# Interface variants of a nanobody against anti-sigma F factor

Target, anti-sigma F factor from Sporosarcina: MKNELTLSFLAIEENEALARMAMTCFITPLDPTLEEISEFKTIVSEAVTNAIIHGYECDGKSLVTIHATIEDRLIKMTVKDEGMGIFDVEQAMEPMFTTKPQMERSGMGFTIMESFADCIRVDSTLGAGTIVTFEKNFSPVTEVSRMR

Starting nanobody, numbered sequentially along its chain: QVQLQESGGGLVQPGGSLRLSCAASGFTIGDYAMSWVRQAPGEGREWVSYISHGGRRTYYADSVKGRFTIARDNVKNTLYLLMDSLKSDDTAVYYCARDKIYVIGRPDLDSIDVWGQGTQVTVSS

Structure prediction before any mutation:
């Protein structure tokens, strides 16, 4: 299977759900398990929320861009913002780290995304924004066999 | 000017050890991930090892795992590769490499933007 998507939307909190729904639809042809759908939704939710809140501070005018490709059962998804960027990328990977502690969030969610993605690549420059790339292999579809 | 300069290569017998160093100038290595890459005669470049910006994550190619140790000293702006139990197959030019990408999982060569000059390591009887 081979497919590609580019999606851009304003940095408002409501658009996290838009992105999550759109990307869930994008993977549907892979016939993912319920667990794989839940994991992928979580990756999308956390990555987009980071861009909206930590990248742009919900400015309602800047764009978050998702670019995704499917080749066979591998999705590669990039979430891009041109916002504040991350000063210390390694610190941002610590559990519960957040630039917005007063919002009672569970940090920037990289620990959760790490447990669900096969690979995460972070390209961030302070003042120039952040690109996060995720790779996830979806398990082979298990055939219901009548002929064993 | 952004530069990486390797040193510490040389001729060594099988089973021997070497310590490679890479001095960075023109930038702060603590802002980047760093890698060692090698190229044997007549071969393409092979990724050897990766270390994240602060050193919390290290990865090794299967061919060197357990024998090589990557380390960084961000205060001295220097990257190291400690090579033990060297084999003839380790004969190559070793390059220090800069990577701005923080990786969880599989490092690769695609994001390397600065290469050193290389230092020759020869493992021979």
């Amino acid at each position: 299977m081979k497919n590609e998507l580019t999606l851009s939307f304003l940095a408002i909190e409501e658009n996290e759900a838009l992105a999550r729904m759109a990307m869930t639809c994008f993977i549907t042809p892979l016939d993912p398990t319920l667990e794989e759908i839940s994991e992928f939704k979580t990756i999308v939710s956390e990555a987009v929320t980071n861009a909206i809140i930590h990248g742009y501070e919900c400015d309602g005018k800047s764009l978050v861009t998702i670019h995704a490709t499917i080749e066979d059962r591998l999705i590669k998804m990039t979430v891009k913002d041109e916002g504040m960027g991350i000063f210390d990328v390694e610190q941002a990977m610590e559990p519960m780290f957040t630039t917005k502690p007063q919002m009672e969030r569970s940090g920037m969610g990289f620990t959760i995304m790490e447990s669900f993605a096969d690979c995460i690549r972070v390209d961030s420059t302070l003042g120039a924004g952040t690109i996060v790339t995720f790779e996830k292999n979806f398990s082979p579809v298990t055939e219901v066999s009548r002929m064993r | 000017q952004v530069q990486l300069q390797e040193s510490g290569g040389g001729l060594v017998q099988p089973g021997g050890s070497l310590r490679l160093s890479c001095a960075a100038s023109g930038f702060t290595i603590g802002d980047y991930a760093m890698s060692w890459v090698r190229q044997a005669p007549g071969e393409g470049r092979e990724w050897v090892s990766y270390i994240s910006h602060g050193g919390r994550r290290t990865y090794y190619a299967d061919s060197v795992k357990g024998r090589f140790t990557i380390a960084r000293d961000n205060v001295k702006n220097t990257l190291y590769l400690l090579m033990d139990s060297l084999k003839s197959d380790d004969t190559a030019v070793y390059y220090c490499a800069r990577d701005k990408i923080y990786v969880i999982g599989r490092p690769d060569l695609d994001s390397i933007d600065v290469w050193g000059q290389g230092t020759q390591v020869t493992v021979s009887s």

All complexes described here are modeled, and all binding outcomes are predictions rather than measurements.

## CDR3 around Tyr102

Modeling suggests that with Y102R the binder loses much of its affinity relative to the starting design, which is the initial template (the best design so far, on which each variant is built). In CDR3, Tyr102 lies against target Val89, Glu90 and Met93 and forms a backbone-to-backbone hydrogen bond with target Val122. The arginine variant cannot be placed reliably on the target. A flexible, charged side chain is probably a poor substitute for an aromatic ring on this partly nonpolar helical surface.

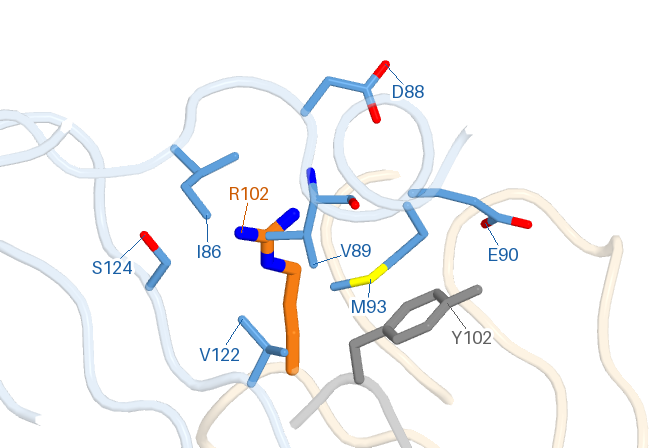
Y102R overlaid on the template's pose, with the old side chain in gray, the new one in orange and target residues, including Val89, Glu90, Met93 and Val122, in blue. Dashes in these pictures mark polar contacts in a single prediction; a bond that most other predictions lack is treated as absent in the text.

The binder with Y102R+G105K is expected to bind far less avidly than the template. Gly105, also in CDR3, only grazes target Asp118. A lysine there could in principle pair with that carboxylate, but no dependable complex emerges. Because Y102R alone produces a large predicted loss, this variant says little about the lysine.

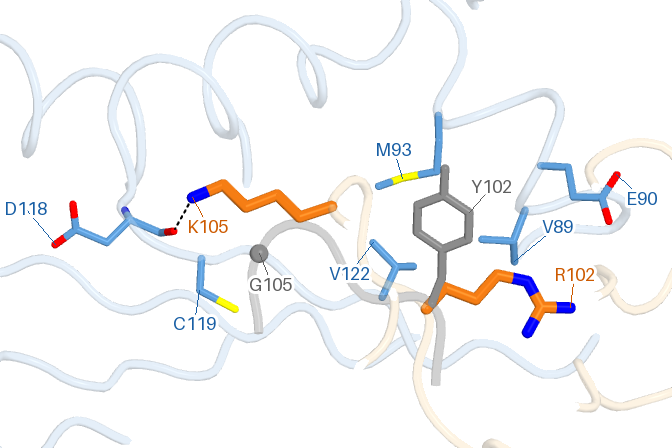
Y102R+G105K, shown with target Val89, Glu90, Met93, Asp118, Cys119 and Val122.

The predicted outcome of Y102V+V103I is a large loss in engagement of the target. Binder Val103 makes only marginal contact with the target strand at Cys119, Ile120 and Arg121, and the variant has no well-defined binding mode. Valine at 102 is nonpolar but may be too short to cover the surface that tyrosine reaches, although the effects of the two changes cannot be separated.

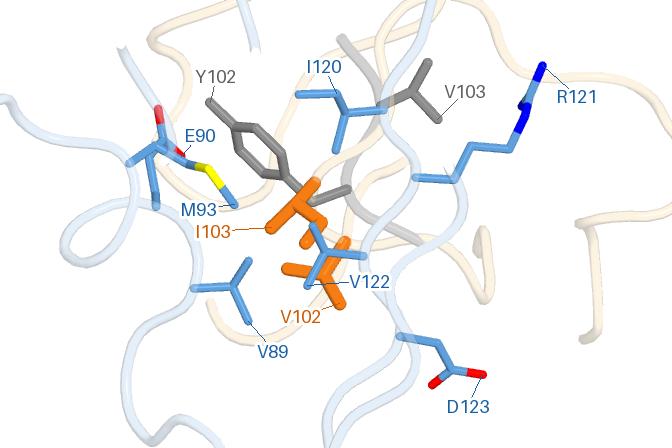
Y102V+V103I overlaid on the template's pose, with target Val89, Glu90, Met93 and Ile120 through Asp123.

## Salt bridges in CDR2 and CDR3

R56E reads, in the models, as a probable large loss of affinity. In CDR2, Arg56 forms a salt bridge with target Glu94, rests against target Glu90 and hydrogen-bonds to the latter through its backbone. The variant's position on the target is uncertain. Charge repulsion is the likely cause, since the change brings a carboxylate to a site that already holds two.

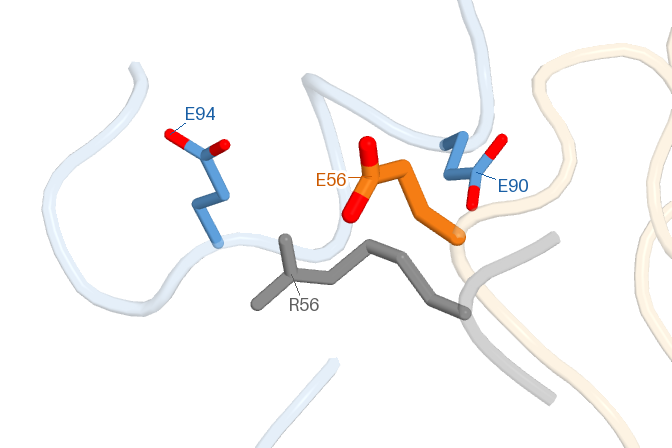
R56E, shown with target Glu90 and Glu94.

Computed binding strength for the D108P variant seems far lower than for the template. Asp108 of CDR3 forms a salt bridge with target Arg121, and with proline no credible complex is obtained. Besides removing the charge, proline restricts the backbone and lacks an amide hydrogen, so it may distort the loop.

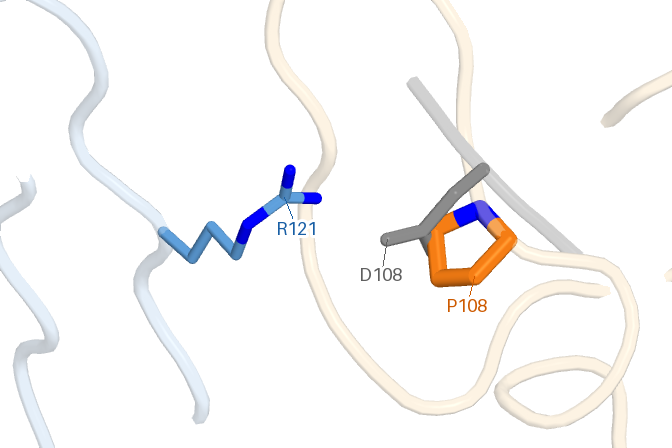
D108P overlaid on the template's pose, with target Arg121.

Applied to the same template, D108T is predicted to benefit binding. Thr108 gives up the salt bridge and only brushes target Arg121. That ion pair therefore appears dispensable, which points to the backbone as the trouble with proline. The contacts do not explain the gain itself. D108T is carried forward in the new template.

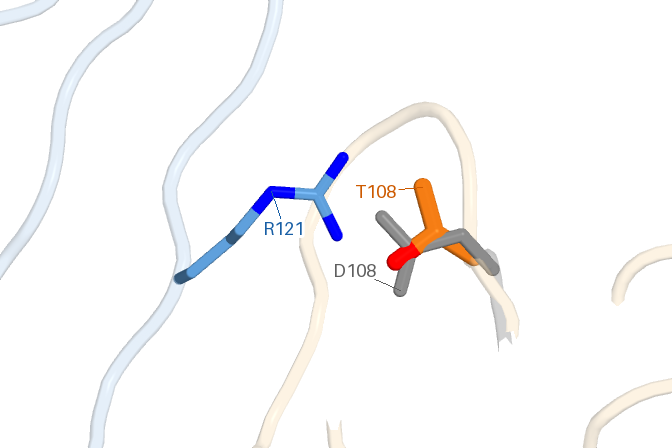
D108T, shown with target Arg121.

## The CDR2 glycines

Modeling suggests that with G54H the binder retains about the same affinity. Gly54 hydrogen-bonds to target Glu90 through its backbone. His54 keeps that bond, adds one to target Asp88 and lies against both acidic residues. The added contacts bring no clear predicted advantage here, and the template keeps its glycine.

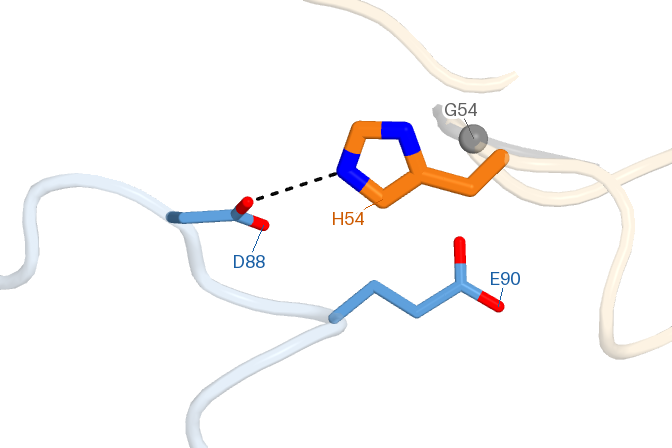
G54H, shown with target Asp88 and Glu90.

The binder with G55Y+R57H is expected to bind much less avidly than the template. Binder Gly55 has only slight contact with target Glu90, while binder Arg57 forms a salt bridge with target Glu114. The variant finds no reliable placement. Histidine is shorter than arginine and mostly neutral, and tyrosine may not suit the loop's shape at 55, so either change could be responsible.

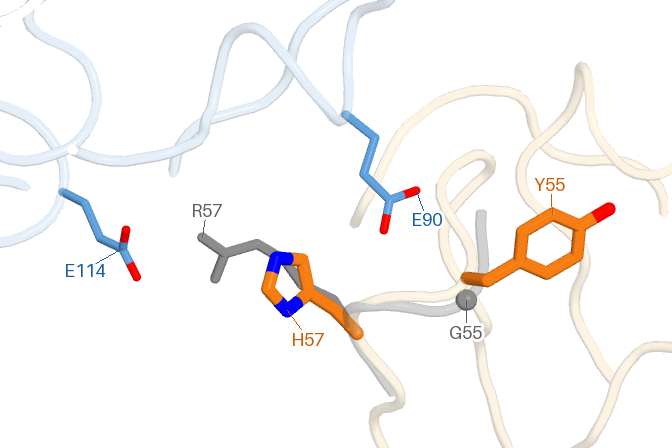
G55Y+R57H overlaid on the template's pose, with target Glu90 and Glu114.

## The flanks of CDR3

The predicted outcome of K100R+S111G is improved engagement of the target. Binder Lys100 lies against target Asp123 and forms a salt bridge with it, and Arg100 preserves the bridge. Neither serine nor glycine at binder position 111 contacts the target consistently. The guanidinium group may offer better hydrogen-bonding geometry, or glycine may ease the loop's conformation, but neither change is tested alone. Both enter the template, alongside D108T.

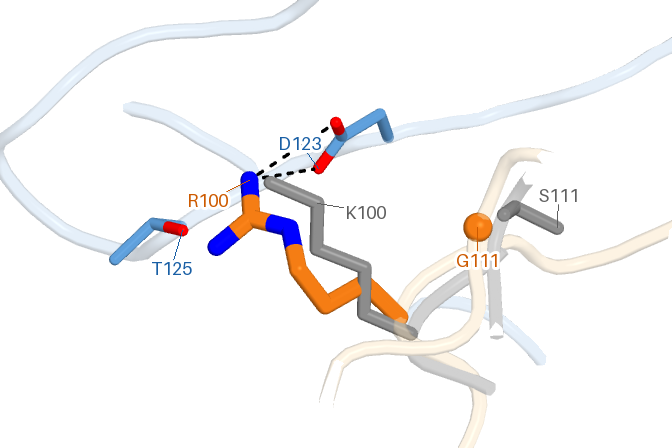
K100R+S111G, shown with target Asp123 and Thr125.

## Around target Glu90

From the models, S52K+Y102K probably costs a great deal of affinity. Ser52 of CDR2 hydrogen-bonds to target Glu90, and binder Tyr102 covers that same residue along with target Val89 and Met93. With two lysines, the binding mode is unresolved. Positive charge near a glutamate does not seem to make up for losing a short hydrogen-bond donor and an aromatic ring together.

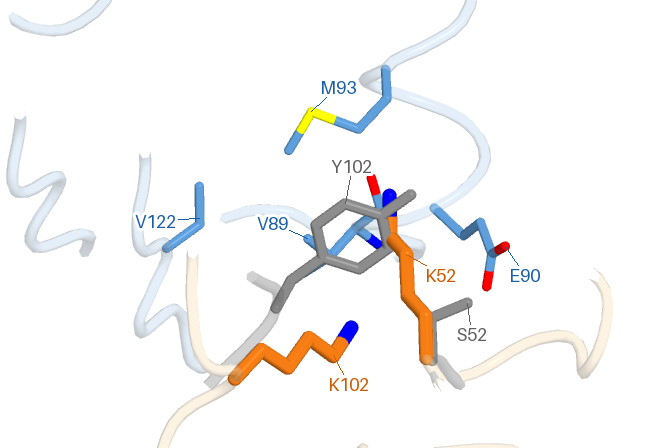
S52K+Y102K overlaid on the template's pose, with target Val89, Glu90, Met93 and Val122.

Predicted binding strength for G55Y alone appears far below that of the template. Although binder Gly55 scarcely meets target Glu90, replacing it with tyrosine leaves no trustworthy complex, even with binder Arg57 intact. The glycine may matter for the backbone shape it allows in CDR2, whose neighboring residues hydrogen-bond to Glu90.

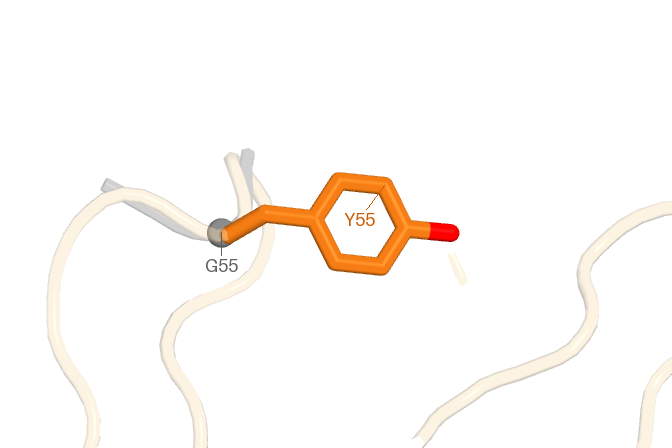
G55Y in the binder, with no target residue near enough to be drawn.

Applied to this template, G55E is predicted to be detrimental to binding, though less severely than tyrosine. Glu55, like the glycine, only skims target Glu90. Nearby, binder His53 gains a hydrogen bond to target Asp88 and contact with Glu90. These additions may be outweighed by the loss of glycine's flexibility or by the extra negative charge beside an acidic patch.

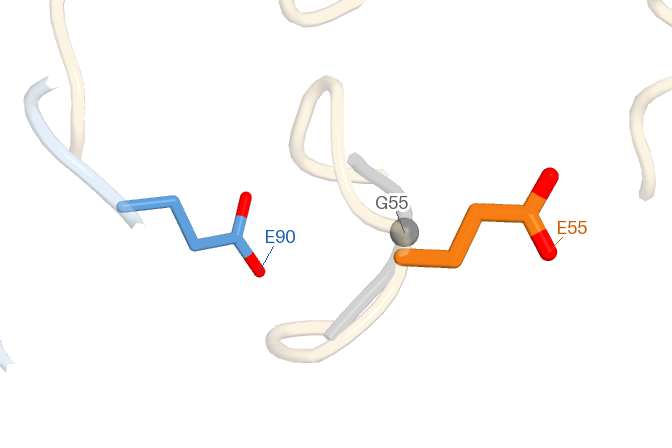
G55E, shown with target Glu90.

## CDR3 at Ile104

Modeling suggests that upon I104S the binder's affinity falls sharply. In the template, Ile104 nestles against target Met93, Glu114 and Ile120, and its backbone pairs with that of Ile120. The serine variant cannot be positioned with any certainty. Serine could still make the backbone bond, so the loss of nonpolar bulk is the more plausible cause.

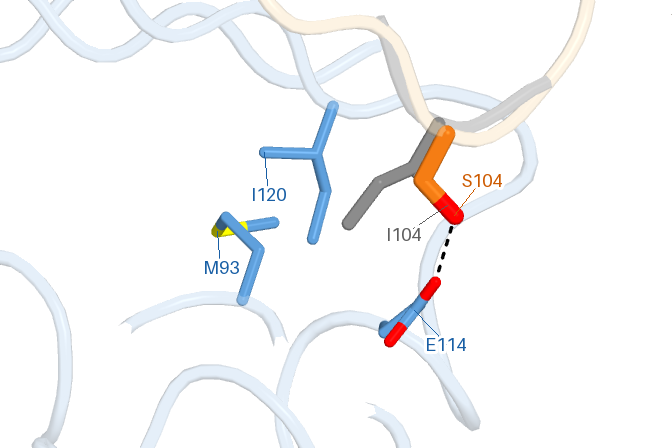
I104S, shown with target Met93, Glu114 and Ile120.

## CDR2 beside target Asp88

The binder with G54H, now made on the template carrying K100R+D108T+S111G, is expected to bind more avidly than that template. As before, His54 retains the glycine's backbone hydrogen bond to target Glu90, gains a bond to target Asp88 and rests against both. An imidazole suits this acidic site because it offers both a hydrogen-bond donor and a flat contact surface. The contacts do not explain why the same change is neutral without K100R+S111G, so the benefit may depend on context. G54H joins the template.

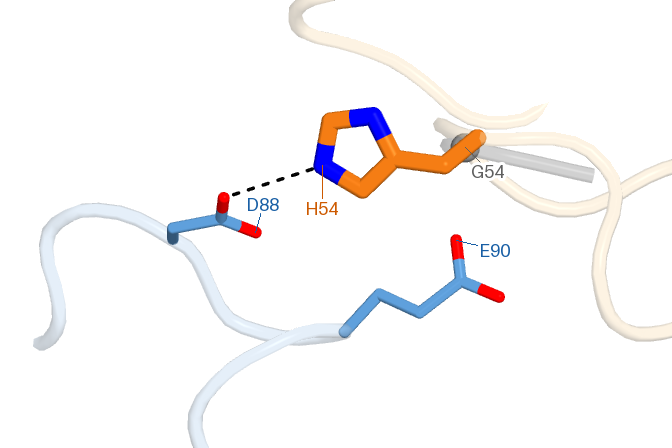
G54H, with the new histidine shown beside target Asp88 and Glu90.

## CDR3 along the target strand

I101R+V103W reads as a probable steep drop in predicted affinity. Binder Ile101 lies across target Arg121 and Asp123, and binder Val103 lightly touches target Cys119, Ile120 and Arg121. No convincing arrangement is found for the variant. Arg101 may be repelled by Arg121, and tryptophan may be too large to fit against the strand, but their separate effects are unknown.

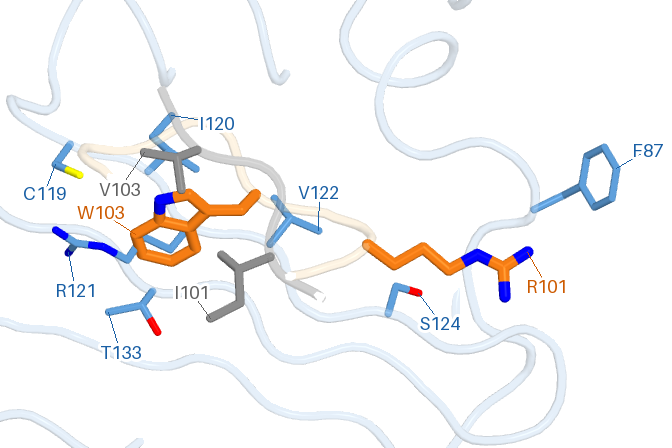
I101R+V103W overlaid on the template's pose, with target residues including Phe87, Cys119, Ile120, Arg121 and Val122.

## The CDR2 loop from Ser52 to Arg57

Computed binding strength for the S52L+R57S variant seems much lower than for the template. The changes remove the hydroxyl that hydrogen-bonds to target Glu90 and the positive charge that pairs with target Glu114, and the resulting complex is poorly defined. One or both polar contacts probably matter, though neither position is changed on its own.

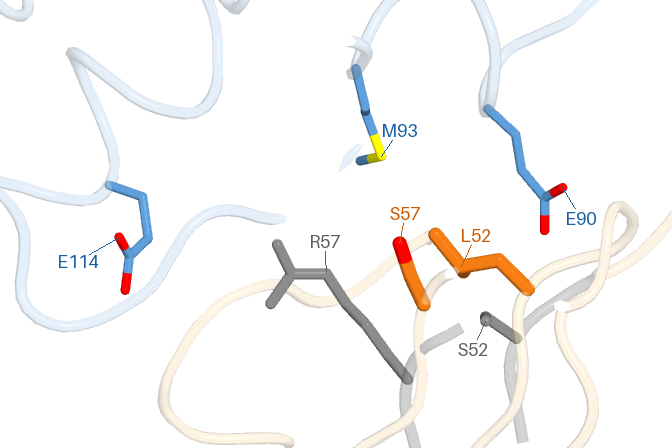
S52L+R57S, shown with target Glu90, Met93 and Glu114.

G55N is predicted to be strongly detrimental to binding. Binder Asn55 stays at the fringe of target Glu90, as glycine does, so the contacts offer no explanation. Asparagine is neutral and modest in size, which suggests that the position's sensitivity goes beyond charge or aromatic bulk.

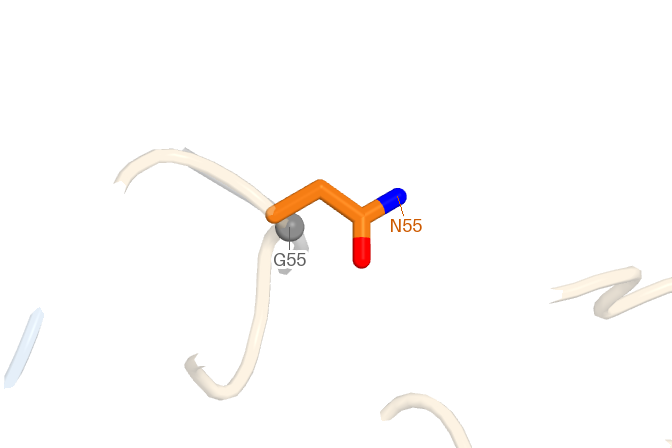
G55N in the binder, with no target residue within drawing range.

Modeling suggests that with G55P the binder loses affinity by a wide margin. The glycine's faint contact with target Glu90 gives way to a complex too uncertain to interpret. Proline has the most restricted backbone of any residue, and the result fits the inference from tyrosine, glutamate and asparagine that this loop needs glycine's flexibility or lack of a side chain.

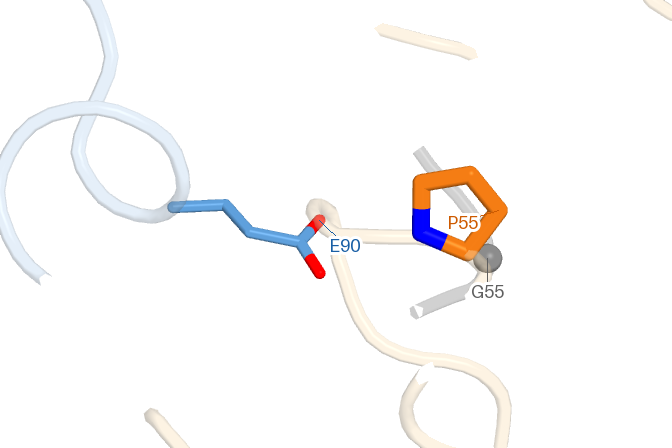
G55P overlaid on the template's pose, with target Glu90.

## The interface as a whole

The best design in the series carries G54H+K100R+D108T+S111G. It is predicted to bind far better than the starting nanobody, and its interface is modeled with confidence.

Its sequence: QVQLQESGGGLVQPGGSLRLSCAASGFTIGDYAMSWVRQAPGEGREWVSYISHHGRRTYYADSVKGRFTIARDNVKNTLYLLMDSLKSDDTAVYYCARDRIYVIGRPTLDGIDVWGQGTQVTVSS

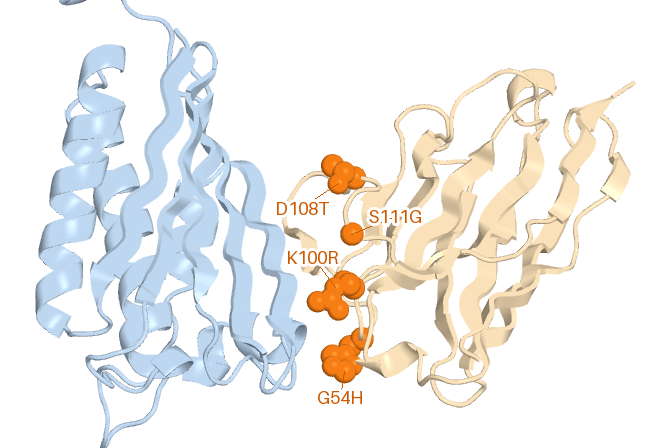
The whole final complex, with the target in pale blue, the binder in pale orange and the side chains that differ from the start as orange spheres.

The predictions favor a CDR3 that pairs its backbone with the target strand at Ile120 and Val122 while covering the adjacent helical surface. This calls for an aromatic residue at binder position 102 and a sizable aliphatic one at 104, both reaching target Met93. Beside them, binder Ile101 lies over target Arg121 and Asp123. A basic residue at 100 pairs with Asp123, and in the best design Arg100 also hydrogen-bonds to target Thr125, although its benefit is seen only together with binder Gly111. At binder position 108, threonine is preferred to a salt-bridging aspartate.

In CDR2, the predictions favor hydrogen-bond donors and positive charges matched to the target's acidic residues. Binder Ser52 and the loop backbone engage target Glu90, while binder His54, Arg56 and Arg57 meet target Asp88, Glu94 and Glu114, respectively. Position 55 is best left as glycine despite its minimal contact. The models disfavor an acidic residue at 56, a small polar one at 104, proline at 108 and a charged side chain in place of Tyr102.